# A minibinder against glutathione-specific gamma-glutamylcyclotransferase

The site on glutathione-specific gamma-glutamylcyclotransferase posed a problem of mixed chemistry. Arginines and acidic residues lay among leucines and aromatic rings, so a binder had to cover nonpolar surface while leaving charges and backbone groups with partners or water. All structures and binding effects described here were inferred by computation, and none was observed experimentally.

Target sequence: MTDPYFFGYGSLVNRATHAYPDARRATLSGWRRAWVRSPGRETVFLTGVPAPGHRISGLIARVPGADWTTLDLRETGYARVPAQGAVAHDLHPDTDIAVYAVQPADMLTSGDHVILLSYLDVVVQGFLREFGADGVADFFATTDNWDTPIHDDRAAPLYPRHQVLHPDERALVDRHLSNLPTRIVNVPA

Starting binder, three helices and a short tail: QKMTPQQKFFKKLDVLVKKAAKRLEKEKKKKGKKEPTKEELLAKVLELAKEEGLDVEEVKAYFEFQ

Backbone model:
Amino acid sequence: MTDPYFFGYGSLVNRATHAYPDARRATLSGWRRAWVRSPGRETVFLTGVPAPGHRISGLIARVPGADWTTLDLRETGYARVPAQGAVAHDLHPDTDIAVYAVQPADMLTSGDHVILLSYLDVVVQGFLREFGADGVADFFATTDNWDTPIHDDRAAPLYPRHQVLHPDERALVDRHLSNLPTRIVNVPA
Amino acid sequence: QKMTPQQKFFKKLDVLVKKAAKRLEKEKKKKGKKEPTKEELLAKVLELAKEEGLDVEEVKAYFEFQ
């Protein structure tokens, strides 16, 4: 039996946020990404959502000893969902692959939740490093609910796995956001 | 390629989480209880982090955001 892999489509694409081995590019068929609200948080979650006929790029990496404990804890708020039949990859065909997704029962339909810019920066930096500028454009094109407001927390990042972005990386994020319905908002401290 | 400071921190956290999970599993089996919740696991992780001299607030922050 070989170790299983996770499929990452958000912050897990950024290799600076974890040390899981044997990382490589992959594609998940039948899914998109979306910004969603979940109980107990003031910020939105980036989640995979079922979307027949669509596909998203991401990163798979090995889970040594099939010990998901640390990753499950990091991904609190998500359920671990089997996805091996939907992932195009270069590993053994029998490789177990799972994806973390917010379950419909855990999604809120209302609220004033925001995207943390420091979190979005991490995701975009990950896609830039793994897939280049075209991959970043694809990330934005395959992610839904961009009418969700953004809290610009770059001066004092609230996302615990935040990264330092080069000026060109910041500019790339800003250019993509300028073409979307989202708005920068003040969030009270 | 060398690991970043954040990656080194993650590896330390992974060891800590595995240790905490094993101890918590033993405690719950002894009491005939169900498997630990994520909240119970995090509490044990923070307890061990304090014992090992890690920055407890940094550990807590890492796991309390996605």

Each mutant was built on and compared with the incumbent, the best design up to that point. Mutated residues always belong to the binder, and target residues are labelled as such.

## The helices around target Thr70 and Leu73

The predicted effect on binding of glutamine in place of Val17 and tyrosine in place of Phe63 was strongly unfavorable. Val17, in helix 1, had rested against target Thr69 and Thr70, and Phe63, in helix 3, against target Leu73 and Arg74. Both mutations added polar groups at these contacts, but the mutant could not be placed reliably, leaving the cause unresolved.

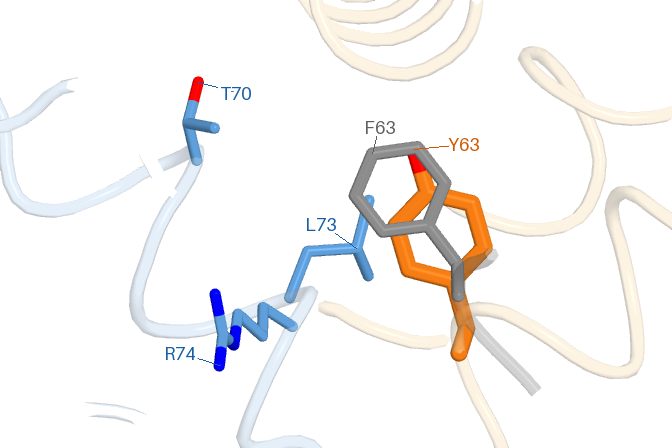
Tyrosine in place of Phe63 near target Thr70, Leu73 and Arg74, with the old side chain gray, the new one orange and target residues blue. Each close-up shows one of several predicted models, with close polar atoms joined by dashes; the description keeps to bonds found in a majority of the models.

With leucine in place of Phe10 and glutamate in place of Leu41, the binder's modelled hold loosened greatly. Phe10, in helix 1, had reached target His18, Tyr20 and Thr70, whereas leucine kept only His18. Glu41, in helix 2, all but lost target Leu73, plausibly because a carboxylate suits that nonpolar neighbor poorly.

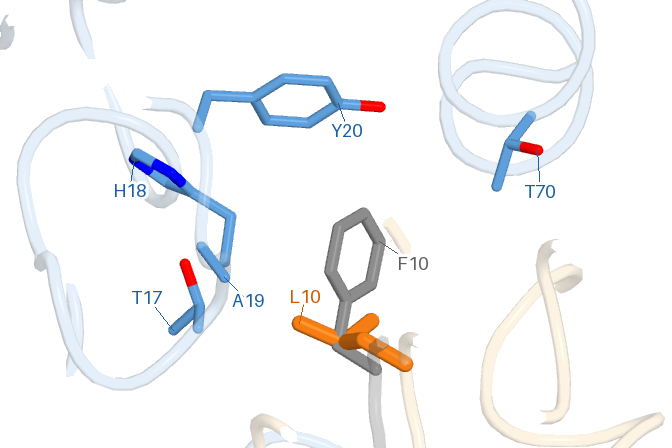
Leucine in place of Phe10, with target Thr17, His18, Ala19, Tyr20 and Thr70.

## The tail and helix 3

In the mutant with tyrosine in place of Leu41 and tryptophan in place of Gln66, the predicted hold was weaker. Tyr41 kept target Leu73 and added Thr69. At the tail's end, however, Trp66 lay against target Arg41, giving up glutamine's contacts with target Phe45 and Tyr78 and its hydrogen bond to the Val44 backbone.

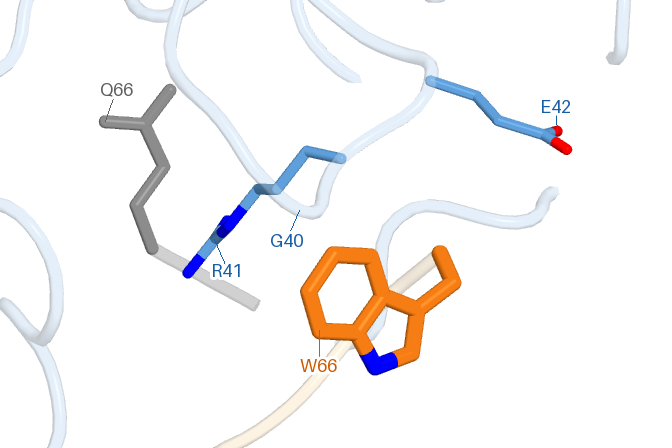
Tryptophan in place of Gln66 near target Gly40, Arg41 and Glu42, with the old binder overlaid on the new pose.

Given tryptophan in place of Phe65 and tyrosine in place of Gln66, the complex was predicted to stay about as stable. Trp65 retained target Tyr119, Tyr159 and Pro160, while Tyr66 took over Phe65's contacts with target Thr43 and Leu116, perhaps compensating. Backbone hydrogen bonding shifted from target Arg161 to Arg41.

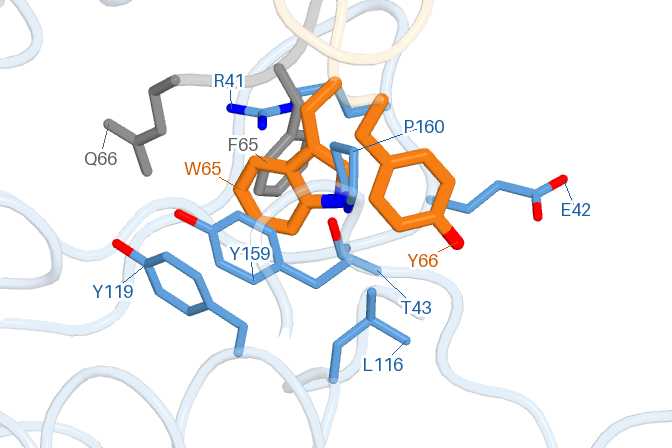
Tryptophan in place of Phe65 and tyrosine in place of Gln66 near target Arg41, Leu116, Tyr119 and Tyr159, with the old binder overlaid on the new pose.

Against the target, the form with asparagine in place of Tyr62 and leucine in place of Phe63 performed on a par with the incumbent in prediction. Asn62 stopped leaning on target Arg161 but kept the backbone hydrogen bond to it, and Leu63 still covered target Leu73. Neither ring appeared indispensable.

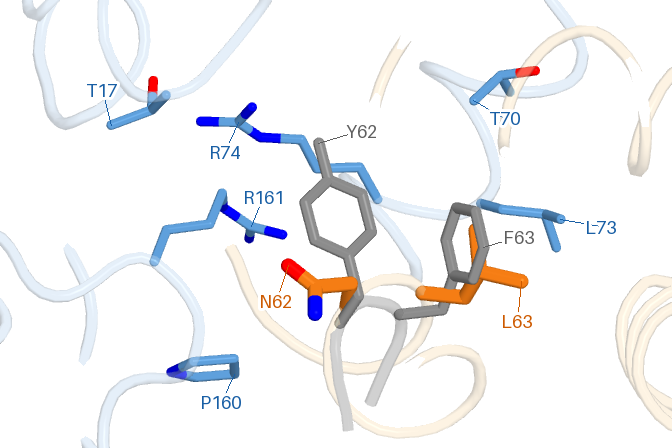
Asparagine in place of Tyr62 and leucine in place of Phe63, with target Leu73, Arg74 and Arg161.

For tryptophan in place of Tyr62 and glutamate in place of Phe63, the predicted outcome was a loss of affinity. Trp62 spread onto target Leu73 and Arg74, which Glu63 left to hydrogen-bond with target Thr76. That bond may have been poor compensation for losing a nonpolar side chain at position 63.

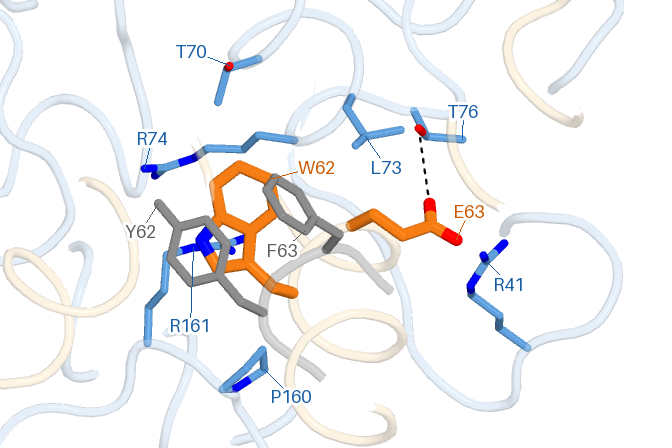
Tryptophan in place of Tyr62 and glutamate in place of Phe63, with target Leu73, Arg74, Thr76 and Arg161.

The computed effect of isoleucine in place of Glu64 and tryptophan in place of Phe65 was essentially null. Position 64, in helix 3, only grazed target Arg41 before and after. Trp65 lost target Thr43 and Leu116 but gained Phe45, again suggesting room for a larger aromatic ring.

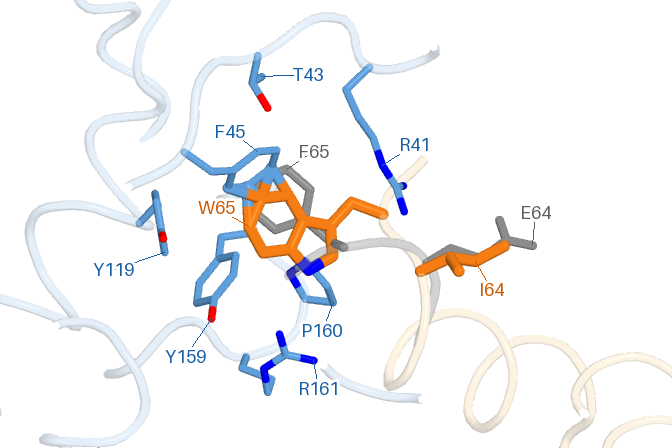
Isoleucine in place of Glu64 and tryptophan in place of Phe65, with target Arg41, Phe45, Tyr119 and Tyr159.

## Helix 1 beside target His18

With arginine in place of Phe10 and glutamine in place of Lys38, the predicted hold loosened sharply. Arg10 hydrogen-bonded to the target Ala16 backbone but lost Tyr20 and Thr70, and neighboring helix 1 contacts lapsed. Gln38, in helix 2, kept lysine's hydrogen bond to the target Asp72 backbone but no longer nestled against Asp72 and Thr76. Either mutation could have been responsible.

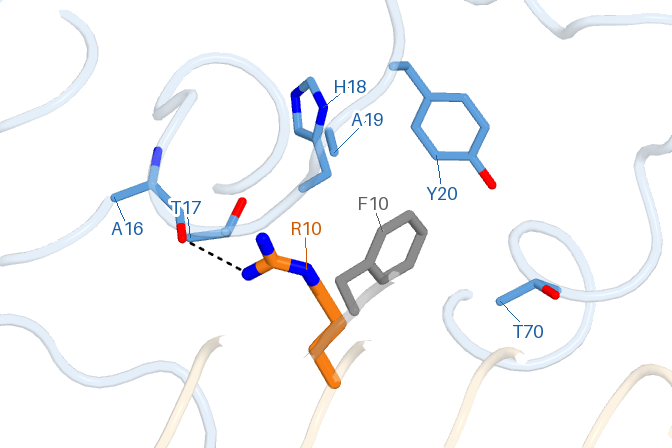
Arginine in place of Phe10, with target Ala16, Thr17, His18, Tyr20 and Thr70.

In the mutant with isoleucine in place of Phe10 and aspartate in place of Glu64, the modelled hold was about unchanged. Ile10 traded all of the ring's contacts for target Thr17, and Asp64 had no lasting partner. Position 10 thus seemed not to require a ring, which cast some suspicion on Glu41 in the earlier leucine mutant.

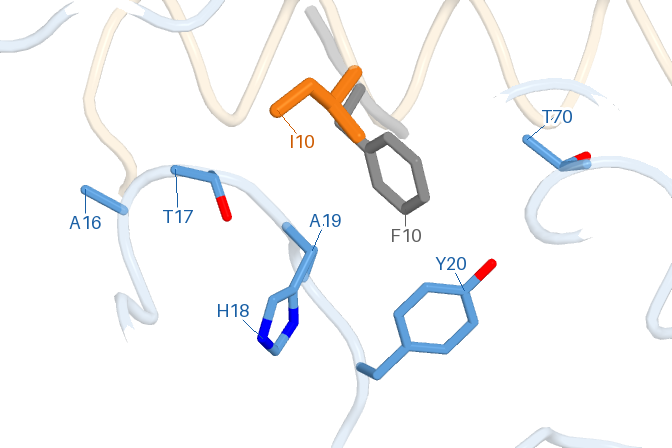
Isoleucine in place of Phe10, with target Thr17, His18, Tyr20 and Thr70.

## Contacts around target Arg161 and Phe45

Owing to glutamate in place of Tyr62 and threonine in place of Glu64, the complex was predicted to strengthen. Glu62 kept tyrosine's contacts with target Arg161 and added a salt bridge, while Thr64 made no persistent contact. Charge pairing was the likelier explanation, although neither mutation was tested alone. Both were carried forward in the new incumbent.

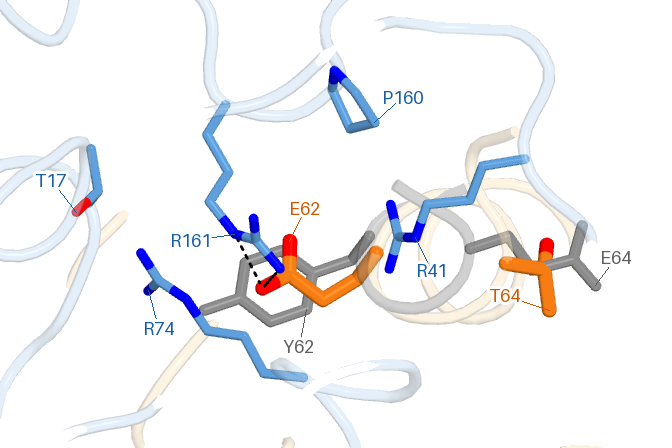
Glutamate in place of Tyr62 and threonine in place of Glu64, with target Arg41, Arg74 and Arg161.

The form with methionine in place of both Phe63 and Gln66 performed far worse than the incumbent in prediction. Of the ring's partners, by then target Thr70, Leu73 and Arg74, Met63 kept only Leu73. Met66 exchanged hydrogen bonds around target Gly40 to Thr43 for others to target Ser11, Tyr159 and Arg161, and lay against Phe45 and Tyr78. Since Leu63 had been tolerated with similarly reduced contact, the contacts did not explain so large a loss.

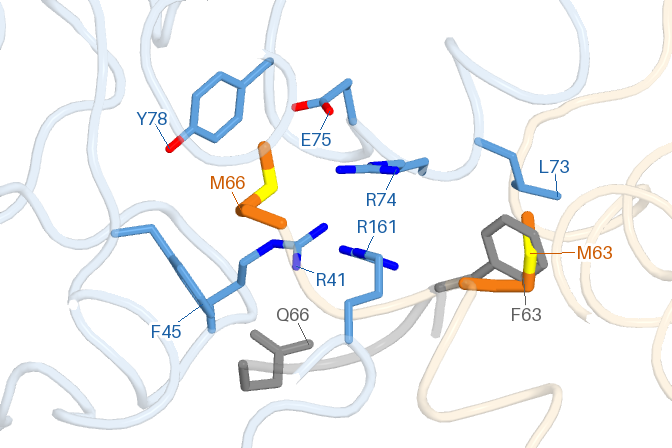
Methionine in place of Phe63 and Gln66 near target Phe45, Leu73, Tyr78 and Arg161, with the old binder overlaid on the new pose.

For tyrosine in place of both Phe10 and Lys11, the predicted outcome was no appreciable change in affinity. Tyr10 met target Thr17 and His18, as phenylalanine did in this incumbent. Tyr11 only brushed target Ala19, suggesting that lysine's contact there mattered little.

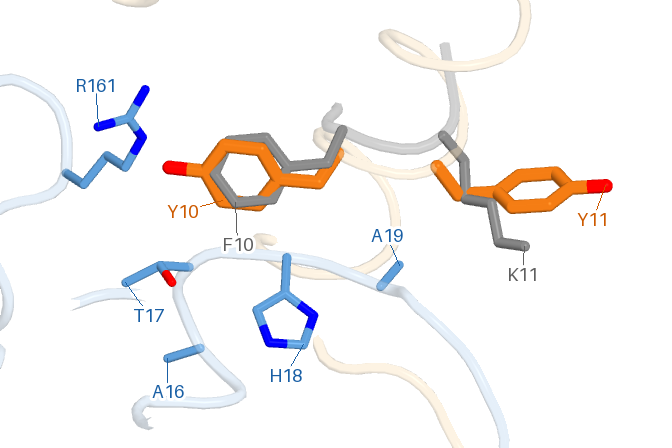
Tyrosine in place of Phe10 and Lys11, with target Thr17, His18 and Ala19.

The predicted effect on binding of leucine in place of Lys38 and proline in place of Gln66 was favorable. Leu38 surrendered the hydrogen bond to target Asp72 but lay against Asp72, Leu73 and Thr76. Pro66 left the target Gly40 to Thr43 backbone and settled against Arg41, Phe45 and Tyr78, hydrogen-bonding through its own backbone to target Tyr159 and Arg161. Added nonpolar cover and a stiffer tail may both have helped, and the pair passed into the new incumbent.

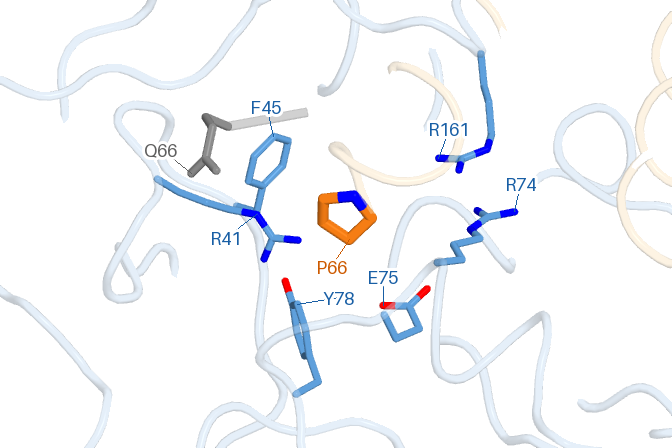
Proline in place of Gln66 near target Arg41, Phe45, Tyr78 and Arg161, with the old binder overlaid on the new pose.

With glutamate in place of Thr64 and tryptophan in place of Pro66, the modelled hold loosened. Position 64 lost the backbone hydrogen bond to target Arg41 that had appeared alongside Pro66. Trp66 exchanged all of proline's contacts for target Thr43, and so may have been too bulky for proline's niche.

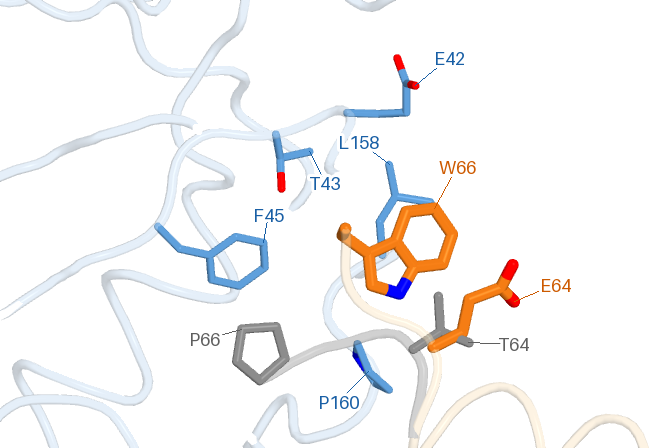
Glutamate in place of Thr64 and tryptophan in place of Pro66 near target Glu42, Thr43 and Phe45, with the old binder overlaid on the new pose.

In the mutant with arginine in place of Gln6 and leucine in place of Phe65, the predicted hold was much weaker. Arg6, in helix 1, swapped a hydrogen bond to target Gln163 for one to the Pro160 backbone, and Leu65 kept target Phe45, Tyr159 and Pro160 but lost Leu116. Leucine may have underfilled this aromatic site, or the added charge may have been unwelcome near target Arg161.

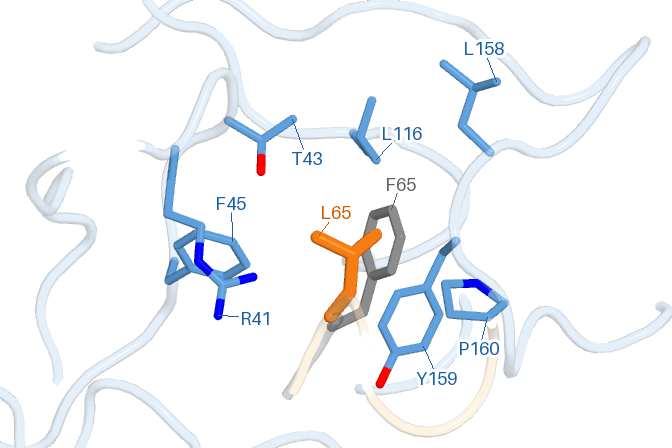
Leucine in place of Phe65, with target Phe45, Leu116, Tyr159 and Pro160.

Owing to methionine in place of Lys11 and valine in place of Pro66, the complex was predicted to weaken. Met11 preserved the contact with target Ala19, whereas Val66 lost proline's contacts and merely skimmed target Glu42, Thr43 and Leu116. A small nonpolar side chain alone seemed insufficient to seat the tail.

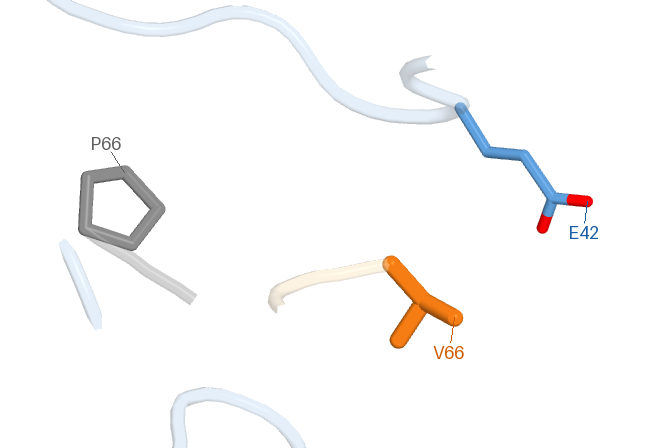
Valine in place of Pro66 near target Glu42, with the old binder overlaid on the new pose.

## The whole interface

The best design carried Leu38, Glu62, Thr64 and Pro66. It was predicted to bind far better than the starting design, with a confidently modelled interface.

Final binder: QKMTPQQKFFKKLDVLVKKAAKRLEKEKKKKGKKEPTLEELLAKVLELAKEEGLDVEEVKAEFTFP

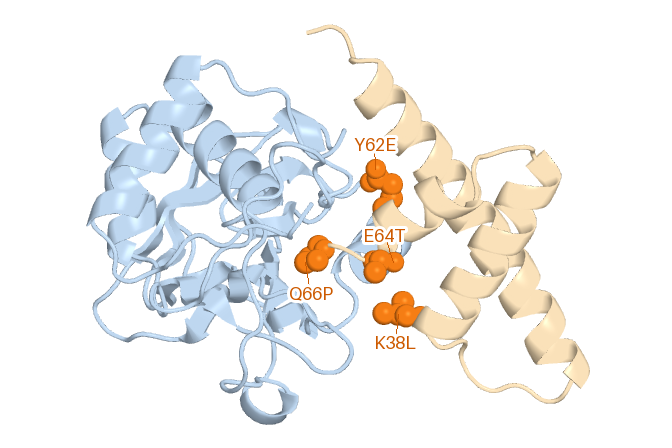
The final complex, with the target pale blue, the binder pale orange and side chains that differ from the start as orange spheres.

Because mutations came in pairs, preferences at single positions remained inferences. The predictions favored nonpolar cover of target Leu73 by binder Val17, Leu38, Leu41 and Phe63, and an acidic residue at position 62 facing target Arg161. In the tail, they favored an aromatic ring at 65 against target Tyr159 and Pro160, followed by proline against target Phe45 and Tyr78. In helix 1, Gln6, Gln7 and Asp14 supplied hydrogen bonds and Lys18 paired with target Asp67, while position 10 accepted phenylalanine, tyrosine or isoleucine. Positions 11 and 64 appeared to ask little of their side chains.

The predictions argued against more polar replacements around target Leu73, arginine at 6 or 10, leucine at 10 or 65, methionine at 63, and tryptophan, methionine or valine at 66, although any of these may have suffered from its accompanying mutation.